# A helical minibinder against a PBP superfamily domain protein

Target, a PBP superfamily domain protein from Alteromonadales: MLLPSPKKTWKVVCVVSTMALMNMSHAIADVAVVVHPTNDSTFDQGTIKKIFLGKTKSYTNGRSAILISANYSDPATEEFNSKVLGKSSSQVKAYWSKILFTGKGTPPQEMDSNAAVISSIASNPDAIGYLDASAVTSDVKVVATF

Starting binder, 71 residues: SSEEEFRKLAEKFVKLLEEYFEAKAKGDDEEELEKIRKKLKQYIKEMSKYANELKMPKYKKILAELFELLQ

The site was a target helix bearing Ser90, Gln91, Lys93, Ala94, Ser97, Lys98, Leu100, Phe101 and Thr102, bordered by loop residues Tyr72, Thr106 and Glu110. The binder met it mainly with helices 1 and 3, while helix 2 contributed Met47. All structures and binding effects here are model predictions, and experiments might show otherwise.

Each step mutated the best design so far, called the parent. Mutations always refer to the binder.

## Helix 1 and its neighbours

The first step was Leu17Ala + Phe21Leu. Leu17 rested against target Ala94, and Phe21 against Ser90 and Ala94. With both mutations in the sequence, predicted affinity was far lower, and the binder could not be placed reliably. Shrinking two neighbouring hydrophobic residues probably left too little to cover the small side chains there.

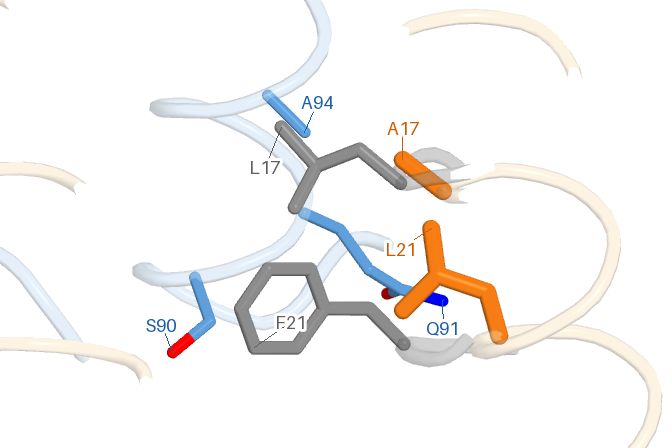
Leu17Ala + Phe21Leu overlaid on the parent's pose near target Ser90, Gln91 and Ala94, with old side chains gray, new ones orange and target residues blue. Dashes in these pictures mark polar contacts in a single prediction; some don't hold up in repeat predictions, and the text doesn't count them.

Next came Glu11Ala + Lys15Asp, at two positions without lasting target contact. The verdict was stabilizing for predicted binding, and this became the parent. Ala11 stayed clear of the target, Asp15 grazed target Lys98, and binder Glu18 lost its packing against that lysine while keeping their salt bridge. Replacing a positive charge with a negative one near Lys98 may have helped, though neither mutation was tested alone.

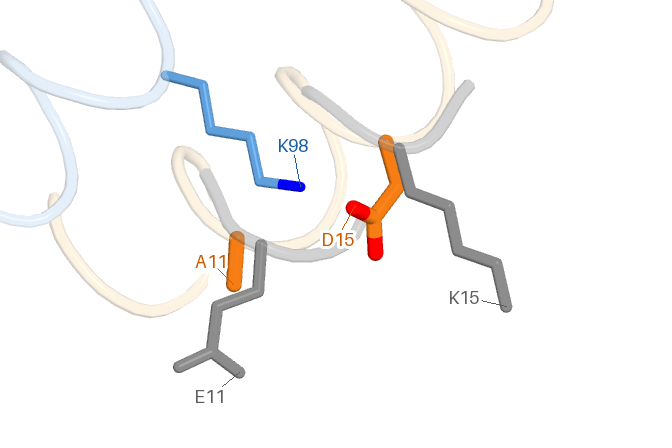
Glu11Ala + Lys15Asp, shown with target Lys98.

In Ser2Ala + Val14Ile + Tyr59Ser, Ser2 had been off the interface, Val14 had touched target Lys98 and Phe101, and Tyr59 had lain against Leu100 and Phe101, hydrogen-bonding to the Leu100 backbone. The variant was predicted to perform far worse than the parent, with no dependable bound structure. Losing the tyrosine while enlarging residue 14 may have upset the fit around Phe101, but the effects could not be separated.

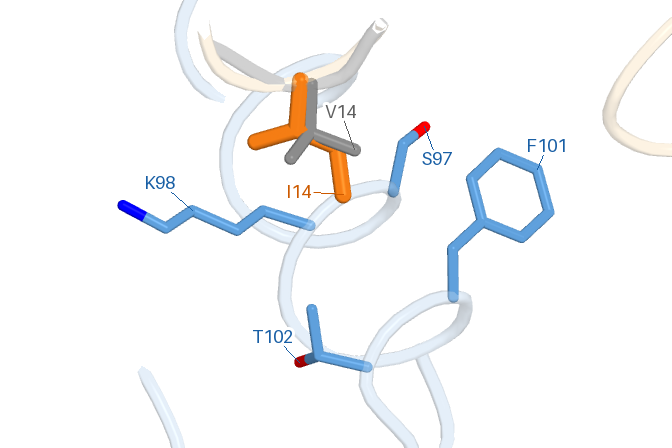
Val14Ile overlaid on the parent's pose beside target Ser97, Lys98, Phe101 and Thr102.

Arg7Lys + Val14Ile + Ile62Val followed. Arg7 hydrogen-bonded to the backbone of target Phe101, Val14 met Lys98 and Phe101, and Ile62 met Leu100 and Phe101. Predicted affinity was essentially unchanged, so the parent stayed. Lys7 lost the hydrogen bond, Ile14 additionally reached Ser97, Val62 kept both partners, and binder Ala10 settled against Phe101. Gains and losses may have cancelled.

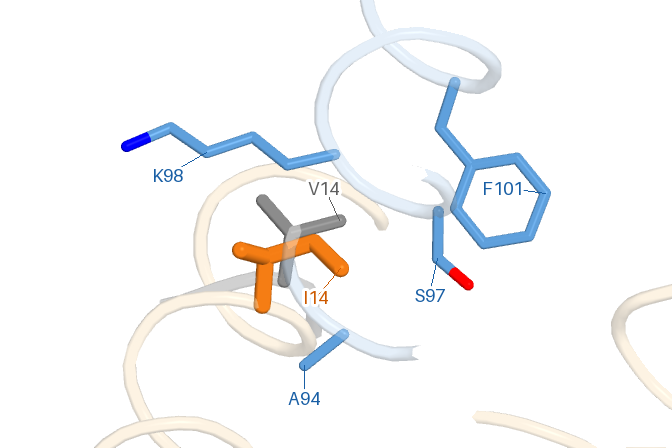
Val14Ile among target Ala94, Ser97, Lys98 and Phe101.

## Along the target helix

Lys49Gly + Leu66Tyr changed a helix 2 lysine away from the interface and a leucine that only brushed target Lys93, Ser97 and Phe101. The pair was computed to destabilize binding. Tyr66 lay against Lys93 and Ser97, hydrogen-bonding to Ser97 and to the backbone of Lys93 and Ala94. Binder Ala10 gained contact with Phe101, but Val14 lost Phe101 and Ile62 lost Leu100. The larger ring may have displaced its neighbours, and glycine tends to weaken a helix.

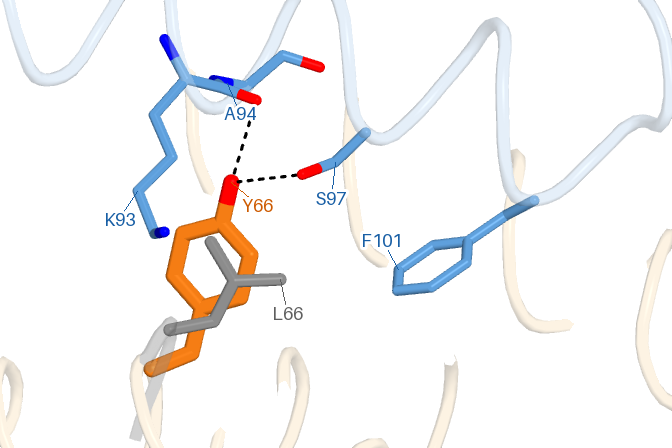
Leu66Tyr with target Lys93, Ala94, Ser97 and Phe101.

Val14Ile was then tried alone, replacing the valine against target Lys98 and Phe101. In the model it performed worse than the parent. Isoleucine kept both contacts and added Ser97, so the contacts did not explain the loss, although the extra carbon may have crowded the site.

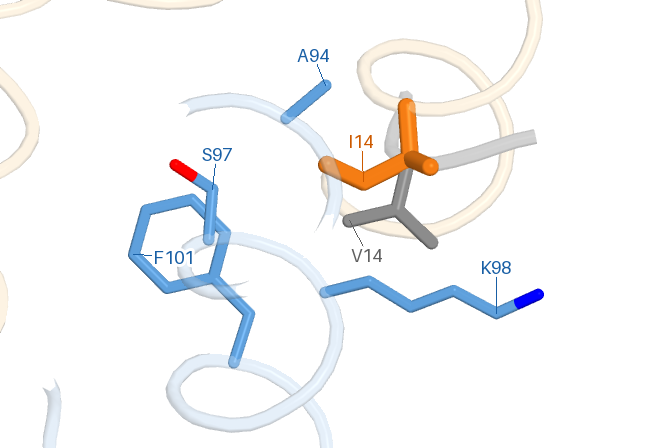
Val14Ile facing target Ala94, Ser97, Lys98 and Phe101.

In Pro57Ala + Leu69Glu, the proline had no steady target partner, while Leu69 leaned on target Tyr72 and Lys93. With these mutations, expected affinity was far lower. Ala57 remained off the interface and binder Ala10 picked up Phe101, while Glu69 traded the leucine's packing for a hydrogen bond to Tyr72. An aromatic ring and a lysine's aliphatic stem probably suited a nonpolar partner better, though removing the proline could also have mattered.

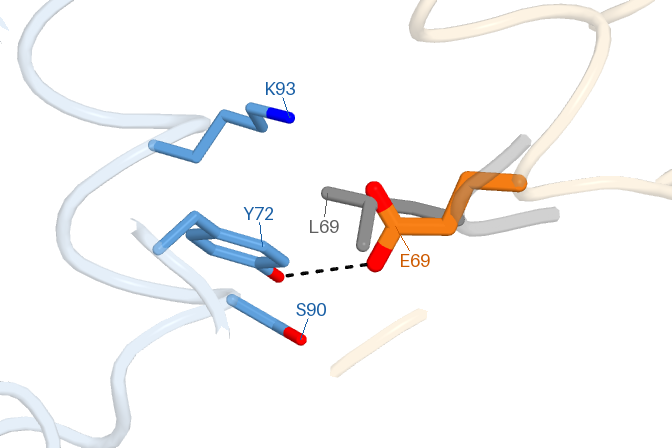
Leu69Glu near target Tyr72, Ser90 and Lys93.

Ile62Val, by itself, shortened a side chain touching target Leu100 and Phe101. It proved stabilizing for computed binding and was carried forward. Valine kept the same partners, so it may simply have fitted the space more comfortably. That benefit could have offset Val14Ile in the earlier, neutral combination.

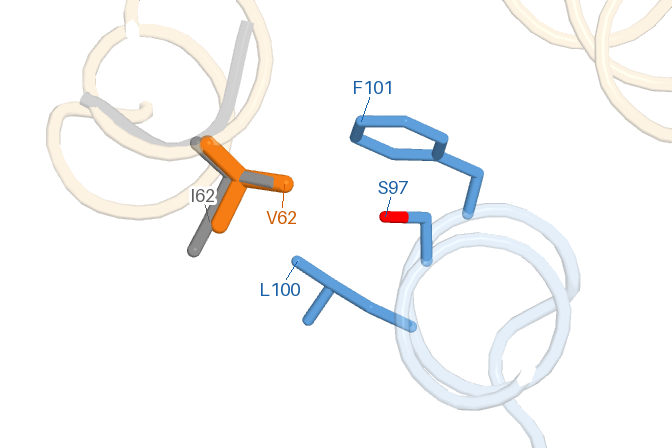
Ile62Val beside target Ser97, Leu100 and Phe101.

## The margins of the site and the Ser97 groove

Glu18Arg + Phe21Leu altered the glutamate salt-bridged to target Lys98 and the ring over Ser90 and Ala94. This variant was predicted to perform far worse than the parent, and no trustworthy complex emerged. Arginine would have turned an attraction to Lys98 into repulsion. However, both steps containing Leu21 had now lost their pose, so charge might not have been the only cause.

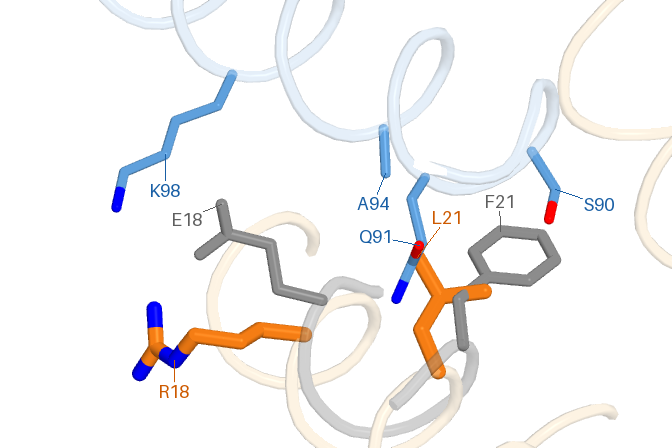
Glu18Arg + Phe21Leu overlaid on the parent's pose near target Ser90, Gln91, Ala94 and Lys98.

Lys58Ser trimmed a lysine lying against target Leu100. Modelled affinity stayed about the same, and the lysine was retained. Serine made no lasting contact, which suggested that this peripheral packing contributed little.

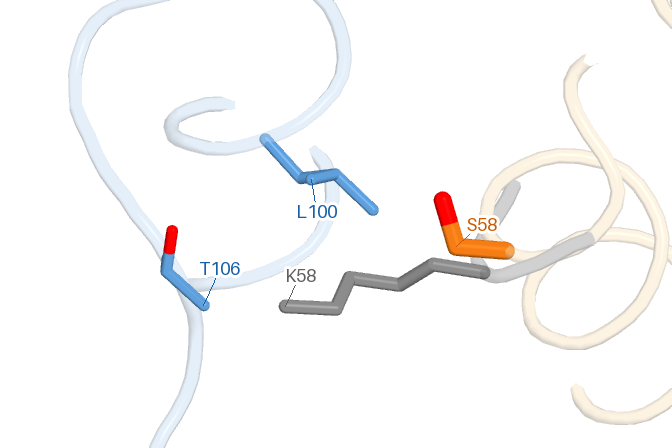
Lys58Ser with target Leu100 and Thr106.

Leu66Tyr was next made alone, in a parent whose leucine rested on target Phe101. The predicted verdict was destabilizing. Tyrosine made the same contacts with Lys93, Ala94 and Ser97 as before, and binder Arg7 and Ala10 gained Thr102 and Phe101, respectively. But binder Leu17 and Phe21 both lost Ala94, and Glu65 no longer packed against Lys93. In this background, making room for the ring apparently cost more than its hydrogen bonds returned.

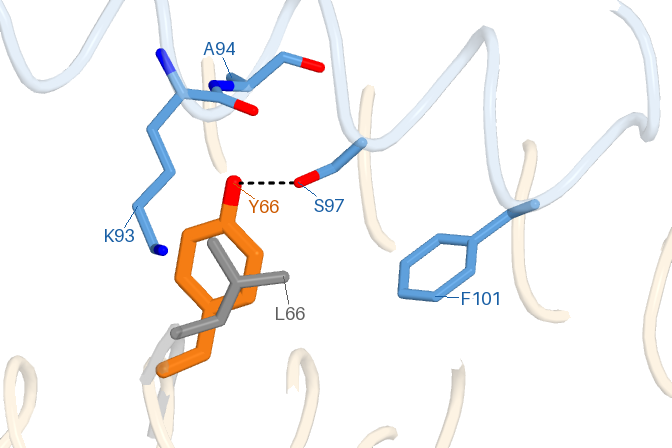
Leu66Tyr alongside target Lys93, Ala94, Ser97 and Phe101.

## Around Phe101

Phe6Leu + Tyr59Pro + Leu63Asp replaced three residues contacting target Phe101, with Tyr59 also holding Leu100 through packing and its backbone hydrogen bond. The model ranked the variant far below the parent and could not settle on a binding mode. A charge in this hydrophobic pocket and a proline within helix 3 were both plausible causes.

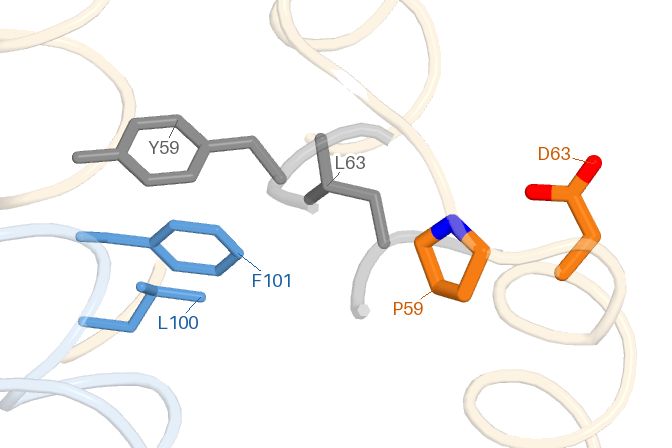
Tyr59Pro + Leu63Asp overlaid on the parent's pose by target Leu100 and Phe101.

Ala10Val + Leu63Ala changed an alanine that just reached target Phe101 and a leucine seated against it. Once both were in place, predicted affinity was far lower and the binder's placement uncertain. Adding bulk on one side of the ring and removing it on another probably distorted the pocket.

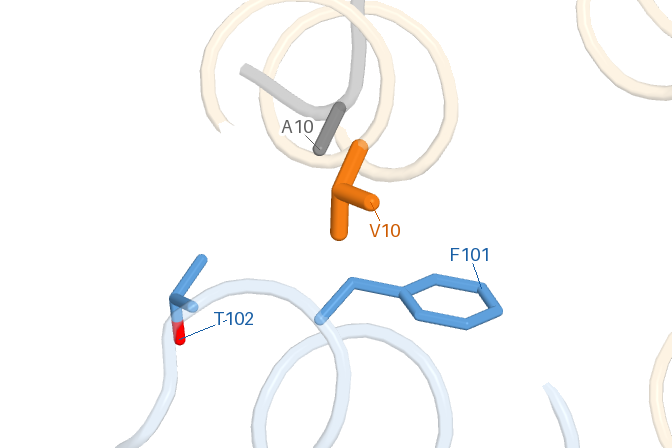
Ala10Val overlaid on the parent's pose next to target Phe101 and Thr102.

Leu63Ile + Leu66Met + Leu69Ala changed two leucines touching target Phe101 and a third touching Tyr72 and Lys93. The combination was strongly destabilizing for modelled binding, again without a credible pose. All three replacements were nonpolar, suggesting that shape and size mattered as well as hydrophobicity.

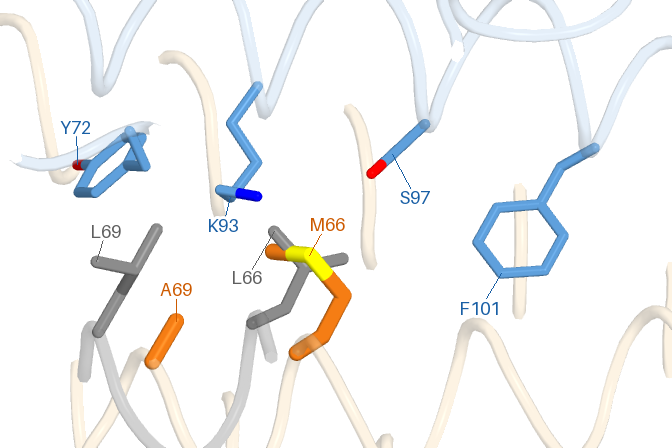
Leu66Met + Leu69Ala with target Tyr72, Lys93, Ser97 and Phe101.

## Lys93 and the surrounding helix face

Glu65Ala removed a glutamate that lay along target Lys93 and formed a salt bridge with it, while also sitting near the like-charged Glu110. The variant was predicted to perform far worse than the parent. Alanine made no steady contact, and binder Phe21 lost Ala94. The interaction with Lys93 apparently outweighed any repulsion from Glu110.

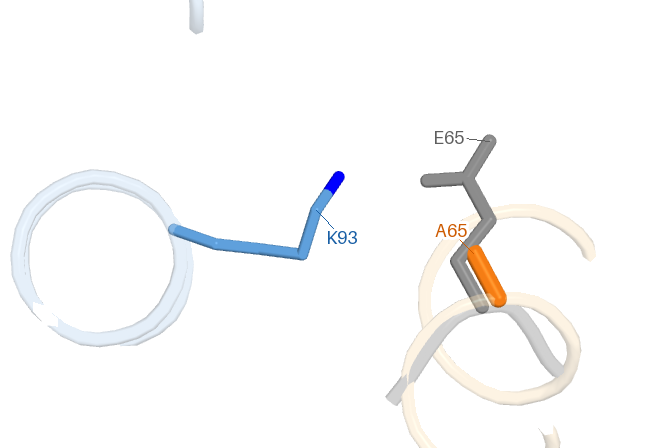
Glu65Ala opposite target Lys93.

Phe21Ile + Tyr59Ser + Leu66Tyr changed the ring over target Ser90 and Ala94, the tyrosine holding Leu100 and Phe101, and the leucine against Phe101. With all three in the sequence, predicted affinity was higher, and this became the parent. Ile21 met Ser90 and Gln91, Ser59 touched only Phe101, and Tyr66 again packed against Lys93 and Ser97 with its hydrogen bonds to Lys93, Ala94 and Ser97. Binder Ala10 gained Phe101, while Glu65 lost its packing but kept its salt bridge.

Tyr66 had lowered predicted binding alone, and Ser59 had appeared in a much poorer variant. Smaller residues at 21 and 59 may have let the binder settle around the new ring, but no single mutation could be credited.

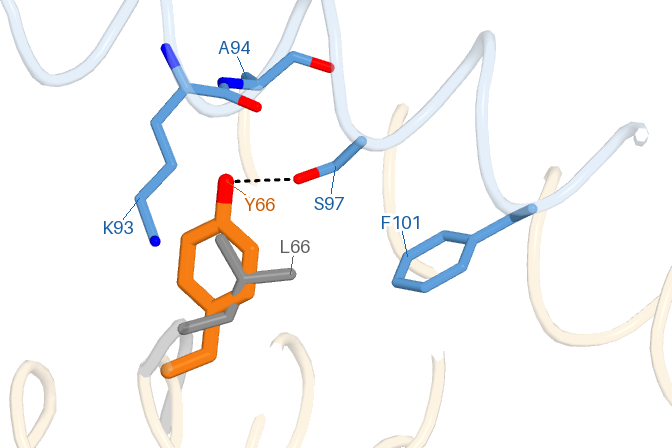
Leu66Tyr set against target Lys93, Ala94, Ser97 and Phe101.

## The assembled interface

That last variant was the best overall, with a confidently modelled interface and far better predicted binding than the start. It carried Glu11Ala + Lys15Asp + Phe21Ile + Tyr59Ser + Ile62Val + Leu66Tyr.

Final binder: SSEEEFRKLAAKFVDLLEEYIEAKAKGDDEEELEKIRKKLKQYIKEMSKYANELKMPKSKKVLAEYFELLQ

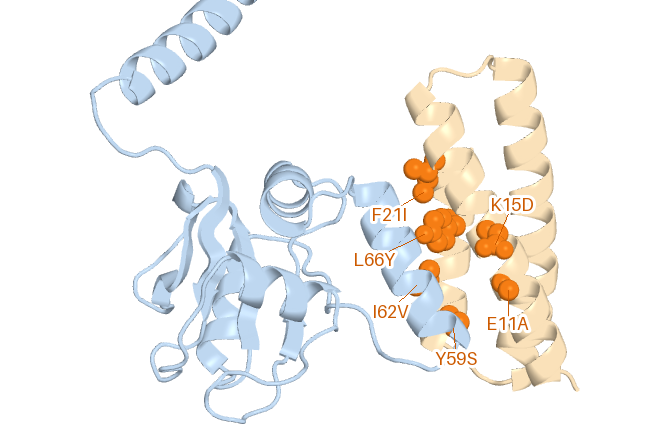
The final complex, with the target pale blue, the binder pale orange and side chains that differ from the start as orange spheres.

For this target, the predictions favored a close-fitting, largely hydrophobic pocket around Phe101, built from binder Phe6, Ala10, Phe13, Met47, Ser59, Val62 and Leu63. Valine was preferred to isoleucine at both 14 and 62. They also favored acidic partners for the target's lysines, most clearly Glu65 for Lys93 and, less certainly, residues 15 and 18 near Lys98. Leu17 covered target Ala94, and Leu69 covered Tyr72 and Lys93. Tyrosine at 66, hydrogen-bonded to the target helix, was favored only alongside Ile21 and Ser59, while position 58 tolerated serine.

The changes to avoid, by these predictions, were removing Glu65, enlarging Val14 to isoleucine and introducing Tyr66 alone. Replacing Leu17, Leu63 or Leu69, reversing the charge at 18, or putting leucine at 21 or proline at 59 also accompanied large predicted losses, though always in combination with other mutations.